Student: The target is neuroglobin from Pectinidae: MEGTKTPLSSGDKILIKQSWSQFTSTGSLADVGVPMFAKLFADYPDVKTLFSFMREGGGSLESEAVRNHAEGVMGVVGTAVESIDNLEGLVPTVRSLGAKHYTYGAQTAHLGPVGECLLYAMEKKLKEKFTNETKLAWLKLYDVISVAFQDGLEEEGRKQG

The starting minibinder is: SYKYFVIFLTSLQILWLQFRVKKLGPETRARAQKEVDAKKAKMDEKNPDDAQRVFLEIFDIVKKAEAE

Predicted structure:
Amino acid sequence: MEGTKTPLSSGDKILIKQSWSQFTSTGSLADVGVPMFAKLFADYPDVKTLFSFMREGGGSLESEAVRNHAEGVMGVVGTAVESIDNLEGLVPTVRSLGAKHYTYGAQTAHLGPVGECLLYAMEKKLKEKFTNETKLAWLKLYDVISVAFQDGLEEEGRKQG
Amino acid sequence: SYKYFVIFLTSLQILWLQFRVKKLGPETRARAQKEVDAKKAKMDEKNPDDAQRVFLEIFDIVKKAEAE
Repeated sequence: MEGTKTPLSSGDKILIKQSWSQFTSTGSLADVGVPMFAKLFADYPDVKTLFSFMREGGGSLESEAVRNHAEGVMGVVGTAVESIDNLEGLVPTVRSLGAKHYTYGAQTAHLGPVGECLLYAMEKKLKEKFTNETKLAWLKLYDVISVAFQDGLEEEGRKQG
Repeated sequence: SYKYFVIFLTSLQILWLQFRVKKLGPETRARAQKEVDAKKAKMDEKNPDDAQRVFLEIFDIVKKAEAE
């Protein structure tokens, strides 16, 4: 497996850090993450049913469980942003998660819905500030993570297959 | 199937909580890590409901530790 095909430039990293700071400048991580989950559940009803808090009671997007999950996803994204200048340090961890999830049947395509909904939430909040160049920078970051995950899946598949 | 997406997403969320534990002072970190490890050891990683429950339990552990 070759390395990433779309490395982040210094300009890409600046755009990612700037847009993330703008995105999270108002509201808690839960506040900014709930719209991403709202989009996810609207666009991917099959994903919605996999969350027990959406099956139980009213399925409210305002429950503590939803807010904590939203904070958790945004926290993951924020950690990647904090590490943007040293992503190679995260690659082994993501690769290991890929290998571990091979036996669960995971595929890289399973990562798509969250990425789509994150970009939607950022674009909706930031509007004109979320330029095409900024979106492309985020897609490159997503691709780095996806390649690392895929590398882990493929490595484990070779060992077992 | 999207259940594996939920399991993977939850794994990332737990990893994020692990990073927060690593930022605690040494004594608090050691205690919190022991509690987190205990929750992870009992998690059925192939069950999305259980993974989500364990994430929330670990999140509570981390929040309490950070409040110290």

All structures and outcomes here are computed, so each verdict reflects a predicted interface rather than a measured affinity.

What does Y4R+F55L do to the binder?

Tutor: Y4 lies against target Y104, G105, A106 and H110, hydrogen-bonding to the Y104 backbone, while F55 rests on target N68 and H69. The mutant underperforms in silico by a wide margin, with no reliable placement on the target. Losing two aromatic anchors may explain this, though their roles can't be separated. The start remains the working design.

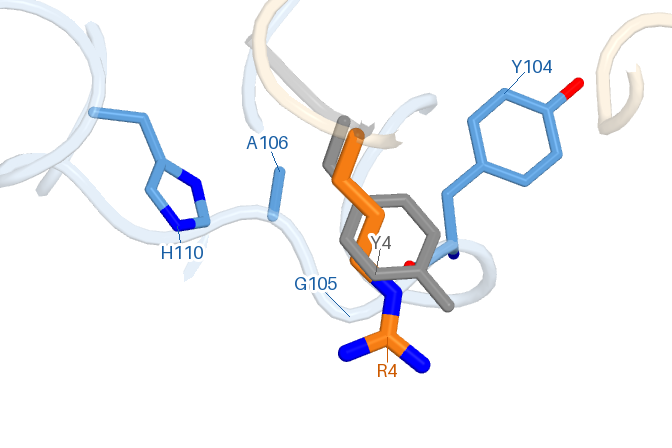
Y4R beside target Y104, G105, A106 and H110, with the old side chain gray, the new one orange and target residues blue. The close-ups each come from a single predicted structure, whose polar contacts are dashed; the discussion ignores those that don't recur across predictions.

Student: What about L12I+L15N in the first helix?

Tutor: L12 touches target V76 and L97, and L15 meets target T93. In silico, this pair underperforms. I12 keeps only V76, and N15 just grazes L97. Earlier branching and a polar amide probably cover this largely nonpolar surface less well.

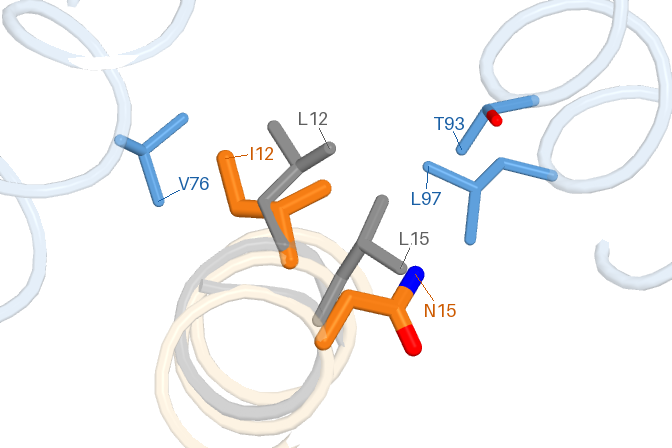
L12I+L15N near target V76, T93 and L97.

Student: And F5M?

Tutor: F5 sits against target V47, H110 and V114. Methionine outperforms it in silico, giving a new working design. M5 retains those neighbors and adds target P113, perhaps because a flexible chain follows the pocket better than a rigid ring.

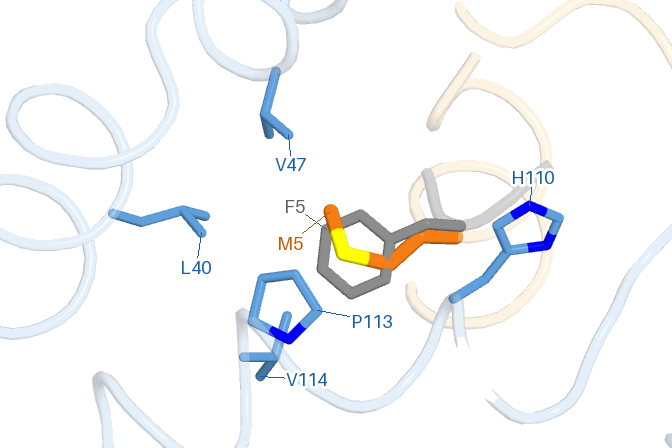
F5M among target V47, H110, P113 and V114.

Student: How does K3N+L56I fare?

Tutor: K3 leans on target L50, and L56, in the third helix, on target A65, N68 and H69. The mutant underperforms the working design in silico. N3 scarcely reaches L50 and I56 holds only N68, so reduced reach at either site could be responsible.

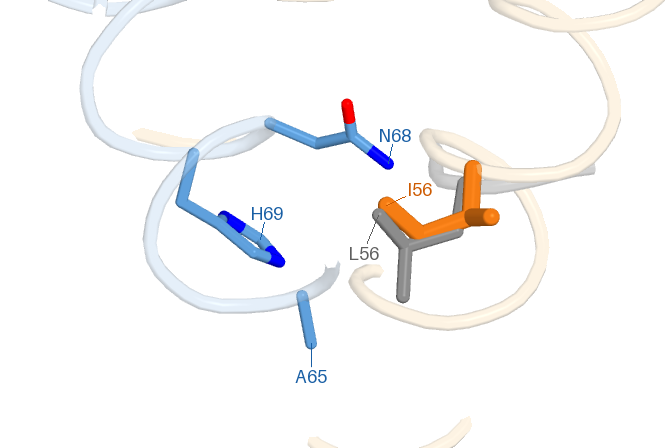
L56I beside target A65, N68 and H69.

Student: What happens with Y2H+K63F?

Tutor: Y2 contacts target Y44, V47 and P113, while K63 forms a salt bridge with target E64. Together the mutations underperform in silico. H2 loses P113, and uncharged F63 finds no lasting partner. Either loss might matter.

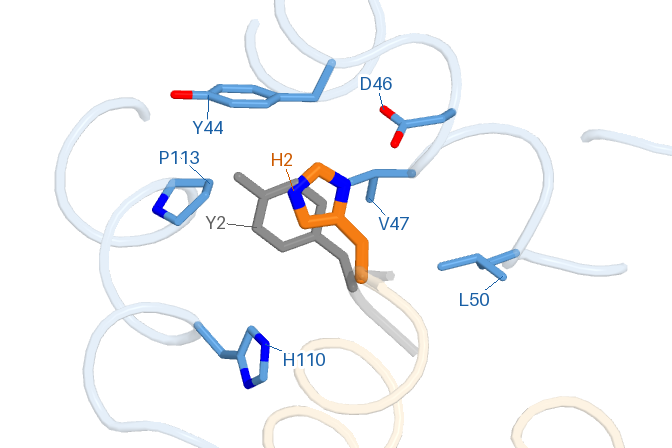
Y2H near target Y44, V47 and P113.

Student: Then W16Y?

Tutor: W16 covers target E71, G72 and G75. This mutant outperforms in silico and becomes the working design. Y16 trades E71 for target V76 while staying over both glycines. Glycines leave a helix surface open, and the smaller ring may settle there more comfortably.

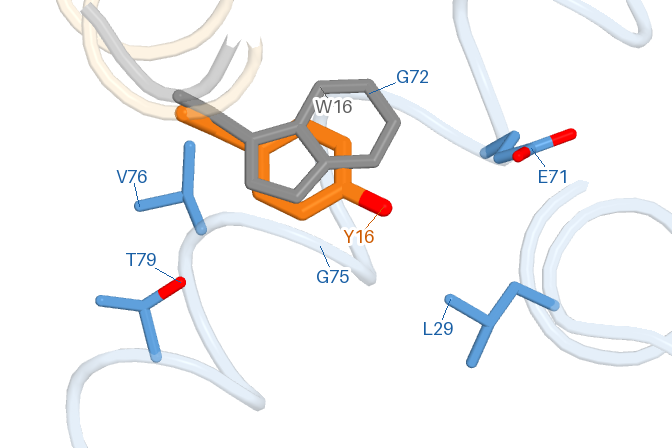
W16Y over target E71, G72, G75 and V76.

Student: What comes of K3Q+M5K+D49N?

Tutor: K3 touches target L50, M5 nestles among target V47, H110, P113 and V114, and D49 pairs with target R55. The combination underperforms heavily in silico. Q3 hardly meets L50, and N49 swaps the salt bridge for a hydrogen bond. K5 hydrogen-bonds to the H110 backbone but leaves both valines. Charge in a greasy pocket is a plausible cause, though it isn't isolated.

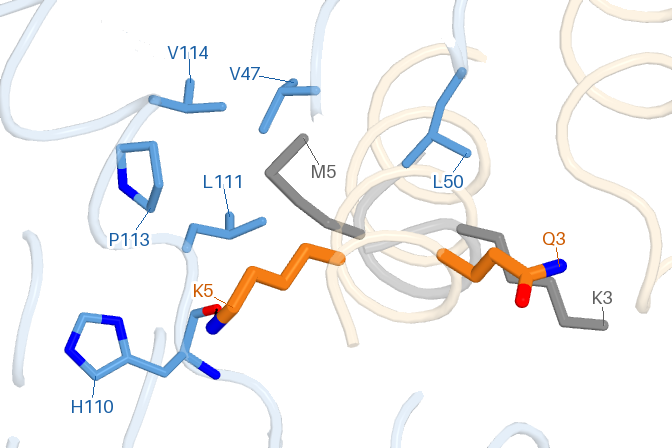
M5K+K3Q near target V47, L50, H110, P113 and V114.

Student: And F19L+D49I+F55I?

Tutor: F19 brushes target T79 and E82, D49 bridges to target R55, and F55 lies on target N68, H69 and G72. This trio underperforms in silico. L19 settles on T79 and I49 on target F53 and M54, but the salt bridge goes and I55 has no steady contact. The new packing apparently fails to compensate.

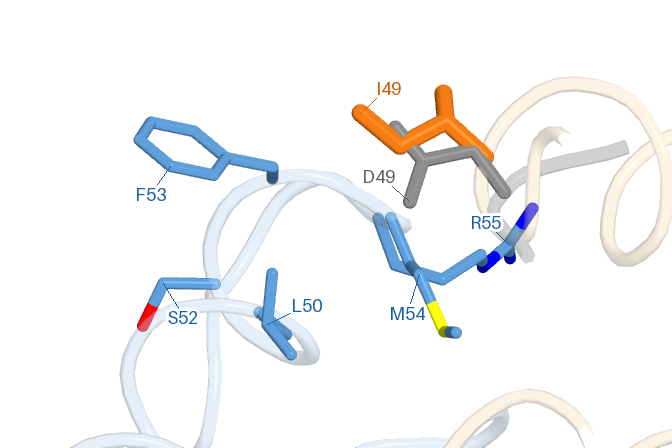
D49I near target F53, M54 and R55.

Student: How about S11L+Q13E?

Tutor: S11 only skims target L97 and H101. Q13 hydrogen-bonds to the backbone of target H69 and touches target G72 and V73. In silico the pair outperforms, so both mutations enter the working design. L11 now rests on L97, while E13 hydrogen-bonds to H69 itself and keeps its other neighbors. Better nonpolar cover, a carboxylate suited to histidine, or both could explain the gain.

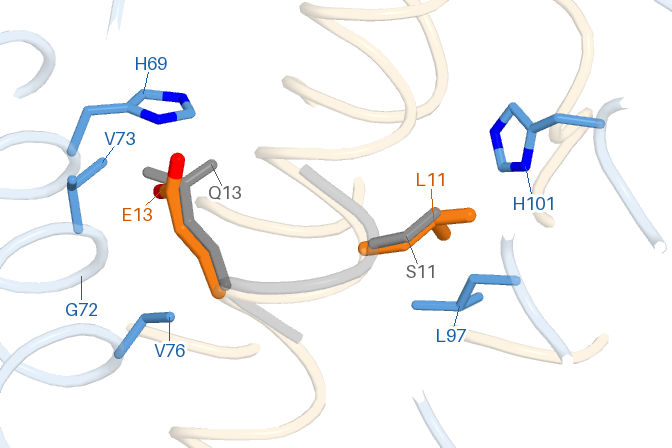
S11L+Q13E near target H69, G72, V73, L97 and H101.

Student: What does L56M do?

Tutor: L56 now touches target A65 and N68. The mutant holds level in silico, and leucine stays. M56 keeps both contacts and adds target E64, suggesting that either long nonpolar chain serves here.

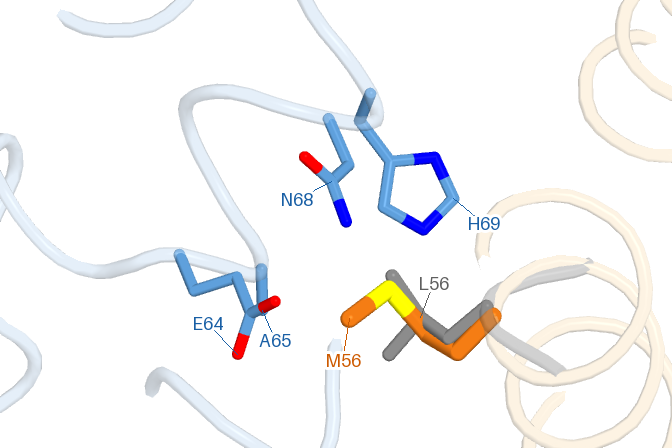
L56M beside target E64, A65 and N68.

Student: And F8Y+L11W?

Tutor: F8 reaches target L97, L111 and F149, and L11 also touches L97. The result underperforms in silico. Y8 keeps L111 and F149, while W11 turns to target K100 and H101. Neither now covers L97, which may be the cost of the added bulk.

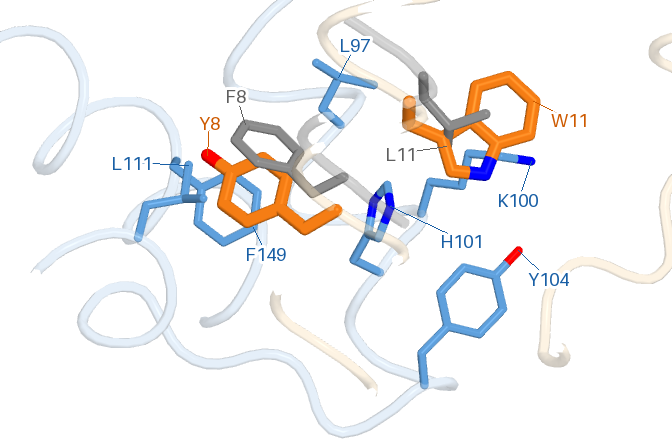
F8Y+L11W among target L97, K100, H101, L111 and F149.

Student: What about Q18E+F19S+A51V?

Tutor: Q18 and A51 have no steady target partner, and F19 only grazes target E82. The mutant outperforms in silico, and all three mutations join the working design. None of the new residues makes lasting contact. Binder T10 gains target H69, but the contacts offer no clear explanation.

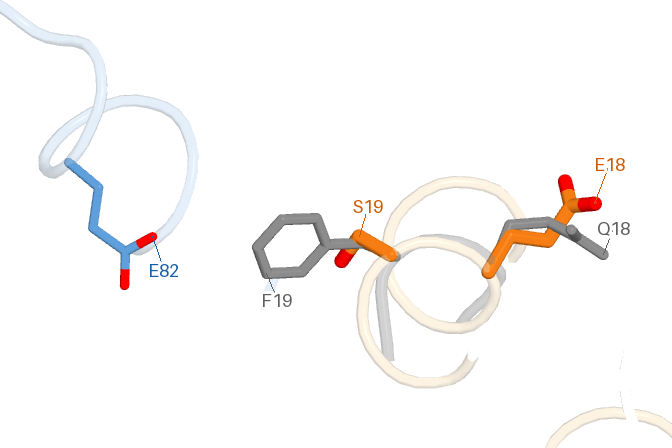
Q18E+F19S with target E82.

Student: How does G25D+R29S turn out?

Tutor: G25, in a loop, and R29, in the second helix, make no steady target contact. This pair outperforms in silico and is carried into the working design. The replacements don't engage the target either, though binder Y2 gains target D46, and binder Y4 gains target H101 and G105. Any effect is presumably indirect.

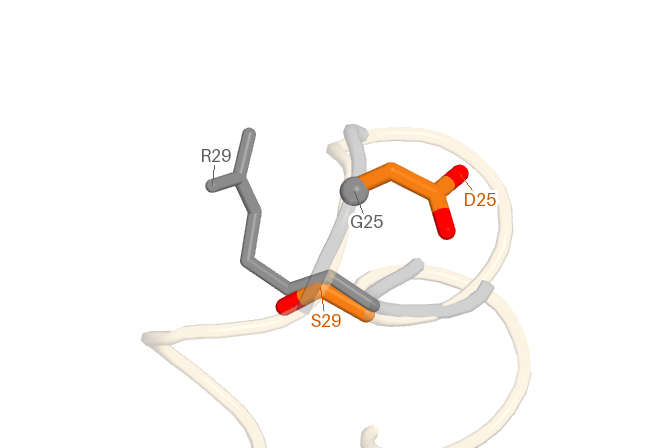
G25D+R29S, with no target residue close enough to draw.

Student: Then Y16L+L56N?

Tutor: Y16 lies over target G72 and G75, and L56 touches target A65. In silico the mutant underperforms severely. L16 shifts to G75 and target V76, while N56 scarcely meets target N68. Losing the flat ring, the nonpolar contact at 56, or both may be to blame.

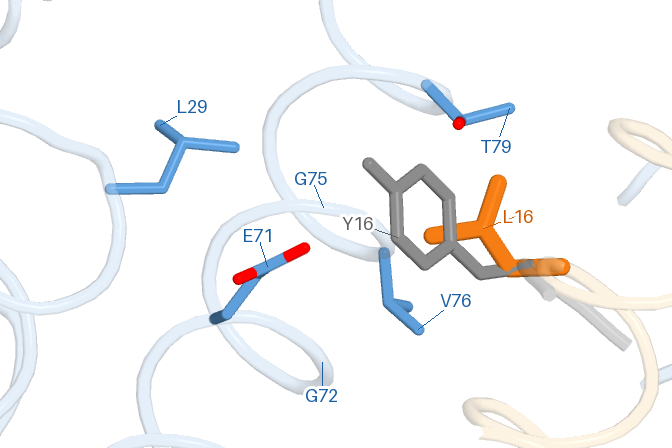
Y16L near target G72, G75 and V76.

Student: What does M5F do in this background?

Tutor: M5 contacts target V47, L111, P113 and V114. Restoring phenylalanine underperforms in silico. F5 picks up target H110 but loses V47 and P113. This agrees with the earlier swap and supports the idea that the pocket prefers a flexible nonpolar chain.

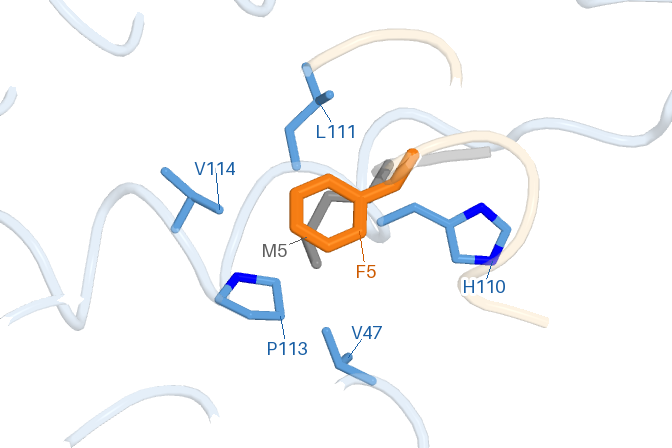
M5F among target V47, H110, L111, P113 and V114.

Student: And Y2F+R20Q?

Tutor: Y2 touches target Y44, D46, V47, H110 and P113, and R20 forms a salt bridge with target E71. The double mutant underperforms in silico. F2 loses Y44 and D46, and Q20 has no lasting partner. The missing hydroxyl and the missing charge are both candidate causes.

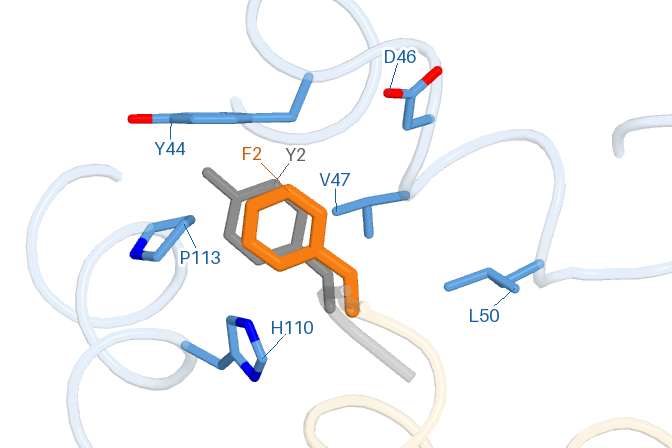
Y2F near target Y44, D46, V47, H110 and P113.

Student: How does F8Y+Q52N compare?

Tutor: F8 sits among target V94, L97, H101, L111, I145 and F149. Q52 hydrogen-bonds to the backbone of target L50 and touches target F51. The mutant performs about the same in silico, leaving the working design unchanged. Y8 loses V94 and I145, while N52 hydrogen-bonds to target H69 instead, so one polar contact may substitute for another.

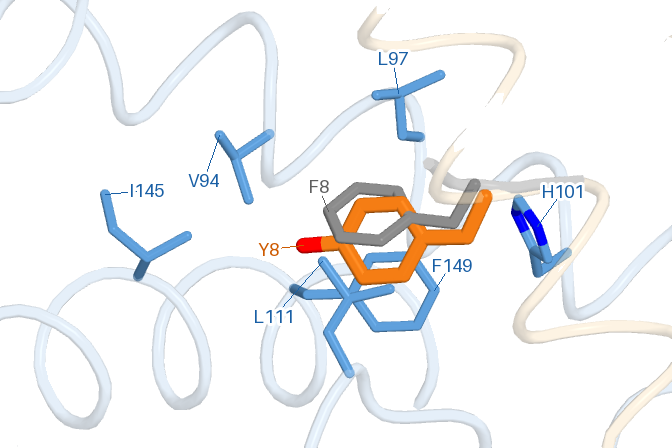
F8Y among target V94, L97, H101, L111, I145 and F149.

Student: And F8Y alone?

Tutor: F8 starts in that same pocket, and tyrosine ties with it in silico, so phenylalanine stays. Y8 again gives up target V94 and I145 but keeps the rest. The hydroxyl seems tolerated, which points to L11W, or its pairing with Y8, as the earlier problem.

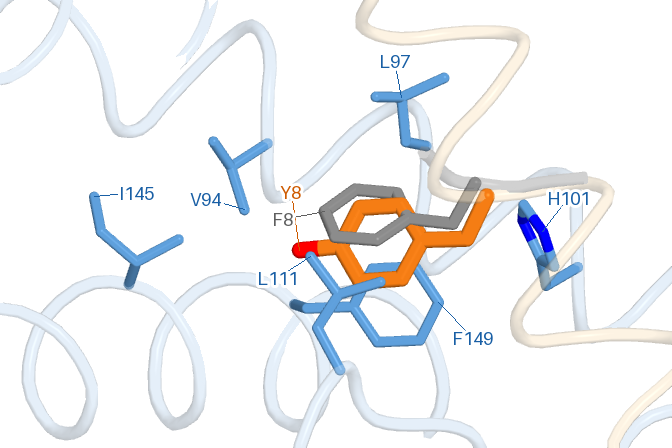
F8Y alone among target V94, L97, H101, L111, I145 and F149.

Student: Which design is best overall?

Tutor: The one carrying F5M+S11L+Q13E+W16Y+Q18E+F19S+G25D+R29S+A51V. It far outperforms the start in silico, with a confidently predicted interface.

Its sequence is: SYKYMVIFLTLLEILYLESRVKKLDPETSARAQKEVDAKKAKMDEKNPDDVQRVFLEIFDIVKKAEAE

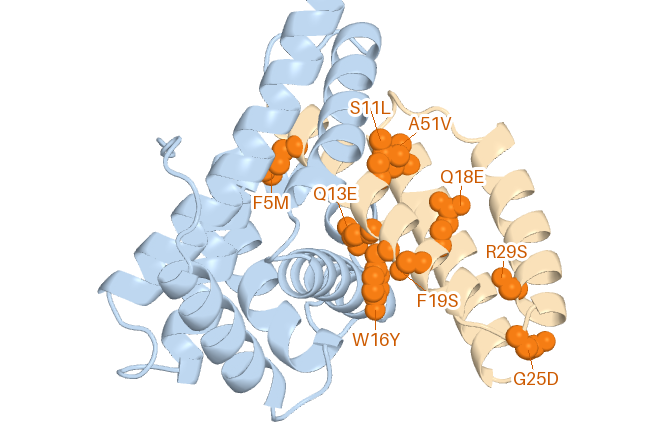
The final complex, with the target pale blue, the binder pale orange and side chains that differ from the start as orange spheres.

Student: So what does this target want from a binder?

Tutor: The predictions favor a first helix with a largely nonpolar face. The clearest preferences, from single mutations, are methionine over phenylalanine at binder position 5, by target V47, P113 and V114, and tyrosine over tryptophan at 16, over target G72 and G75. Position 8 accepts phenylalanine or tyrosine near target L111 and F149, and 56 accepts leucine or methionine by target A65.

Less certainly, since these positions changed only in combinations, they favor tyrosines at binder 2 and 4, leucines at 11 and 12 against target L97, glutamate at 13 beside target H69, and phenylalanine at 55 on target N68 and H69. Binder D49 and R20 supply complementary charges for target R55 and E71.

The same combinations argue for avoiding charge at binder positions 4 and 5, tryptophan at 11, leucine at 16, a short polar side chain at 56, and the loss of those salt bridges.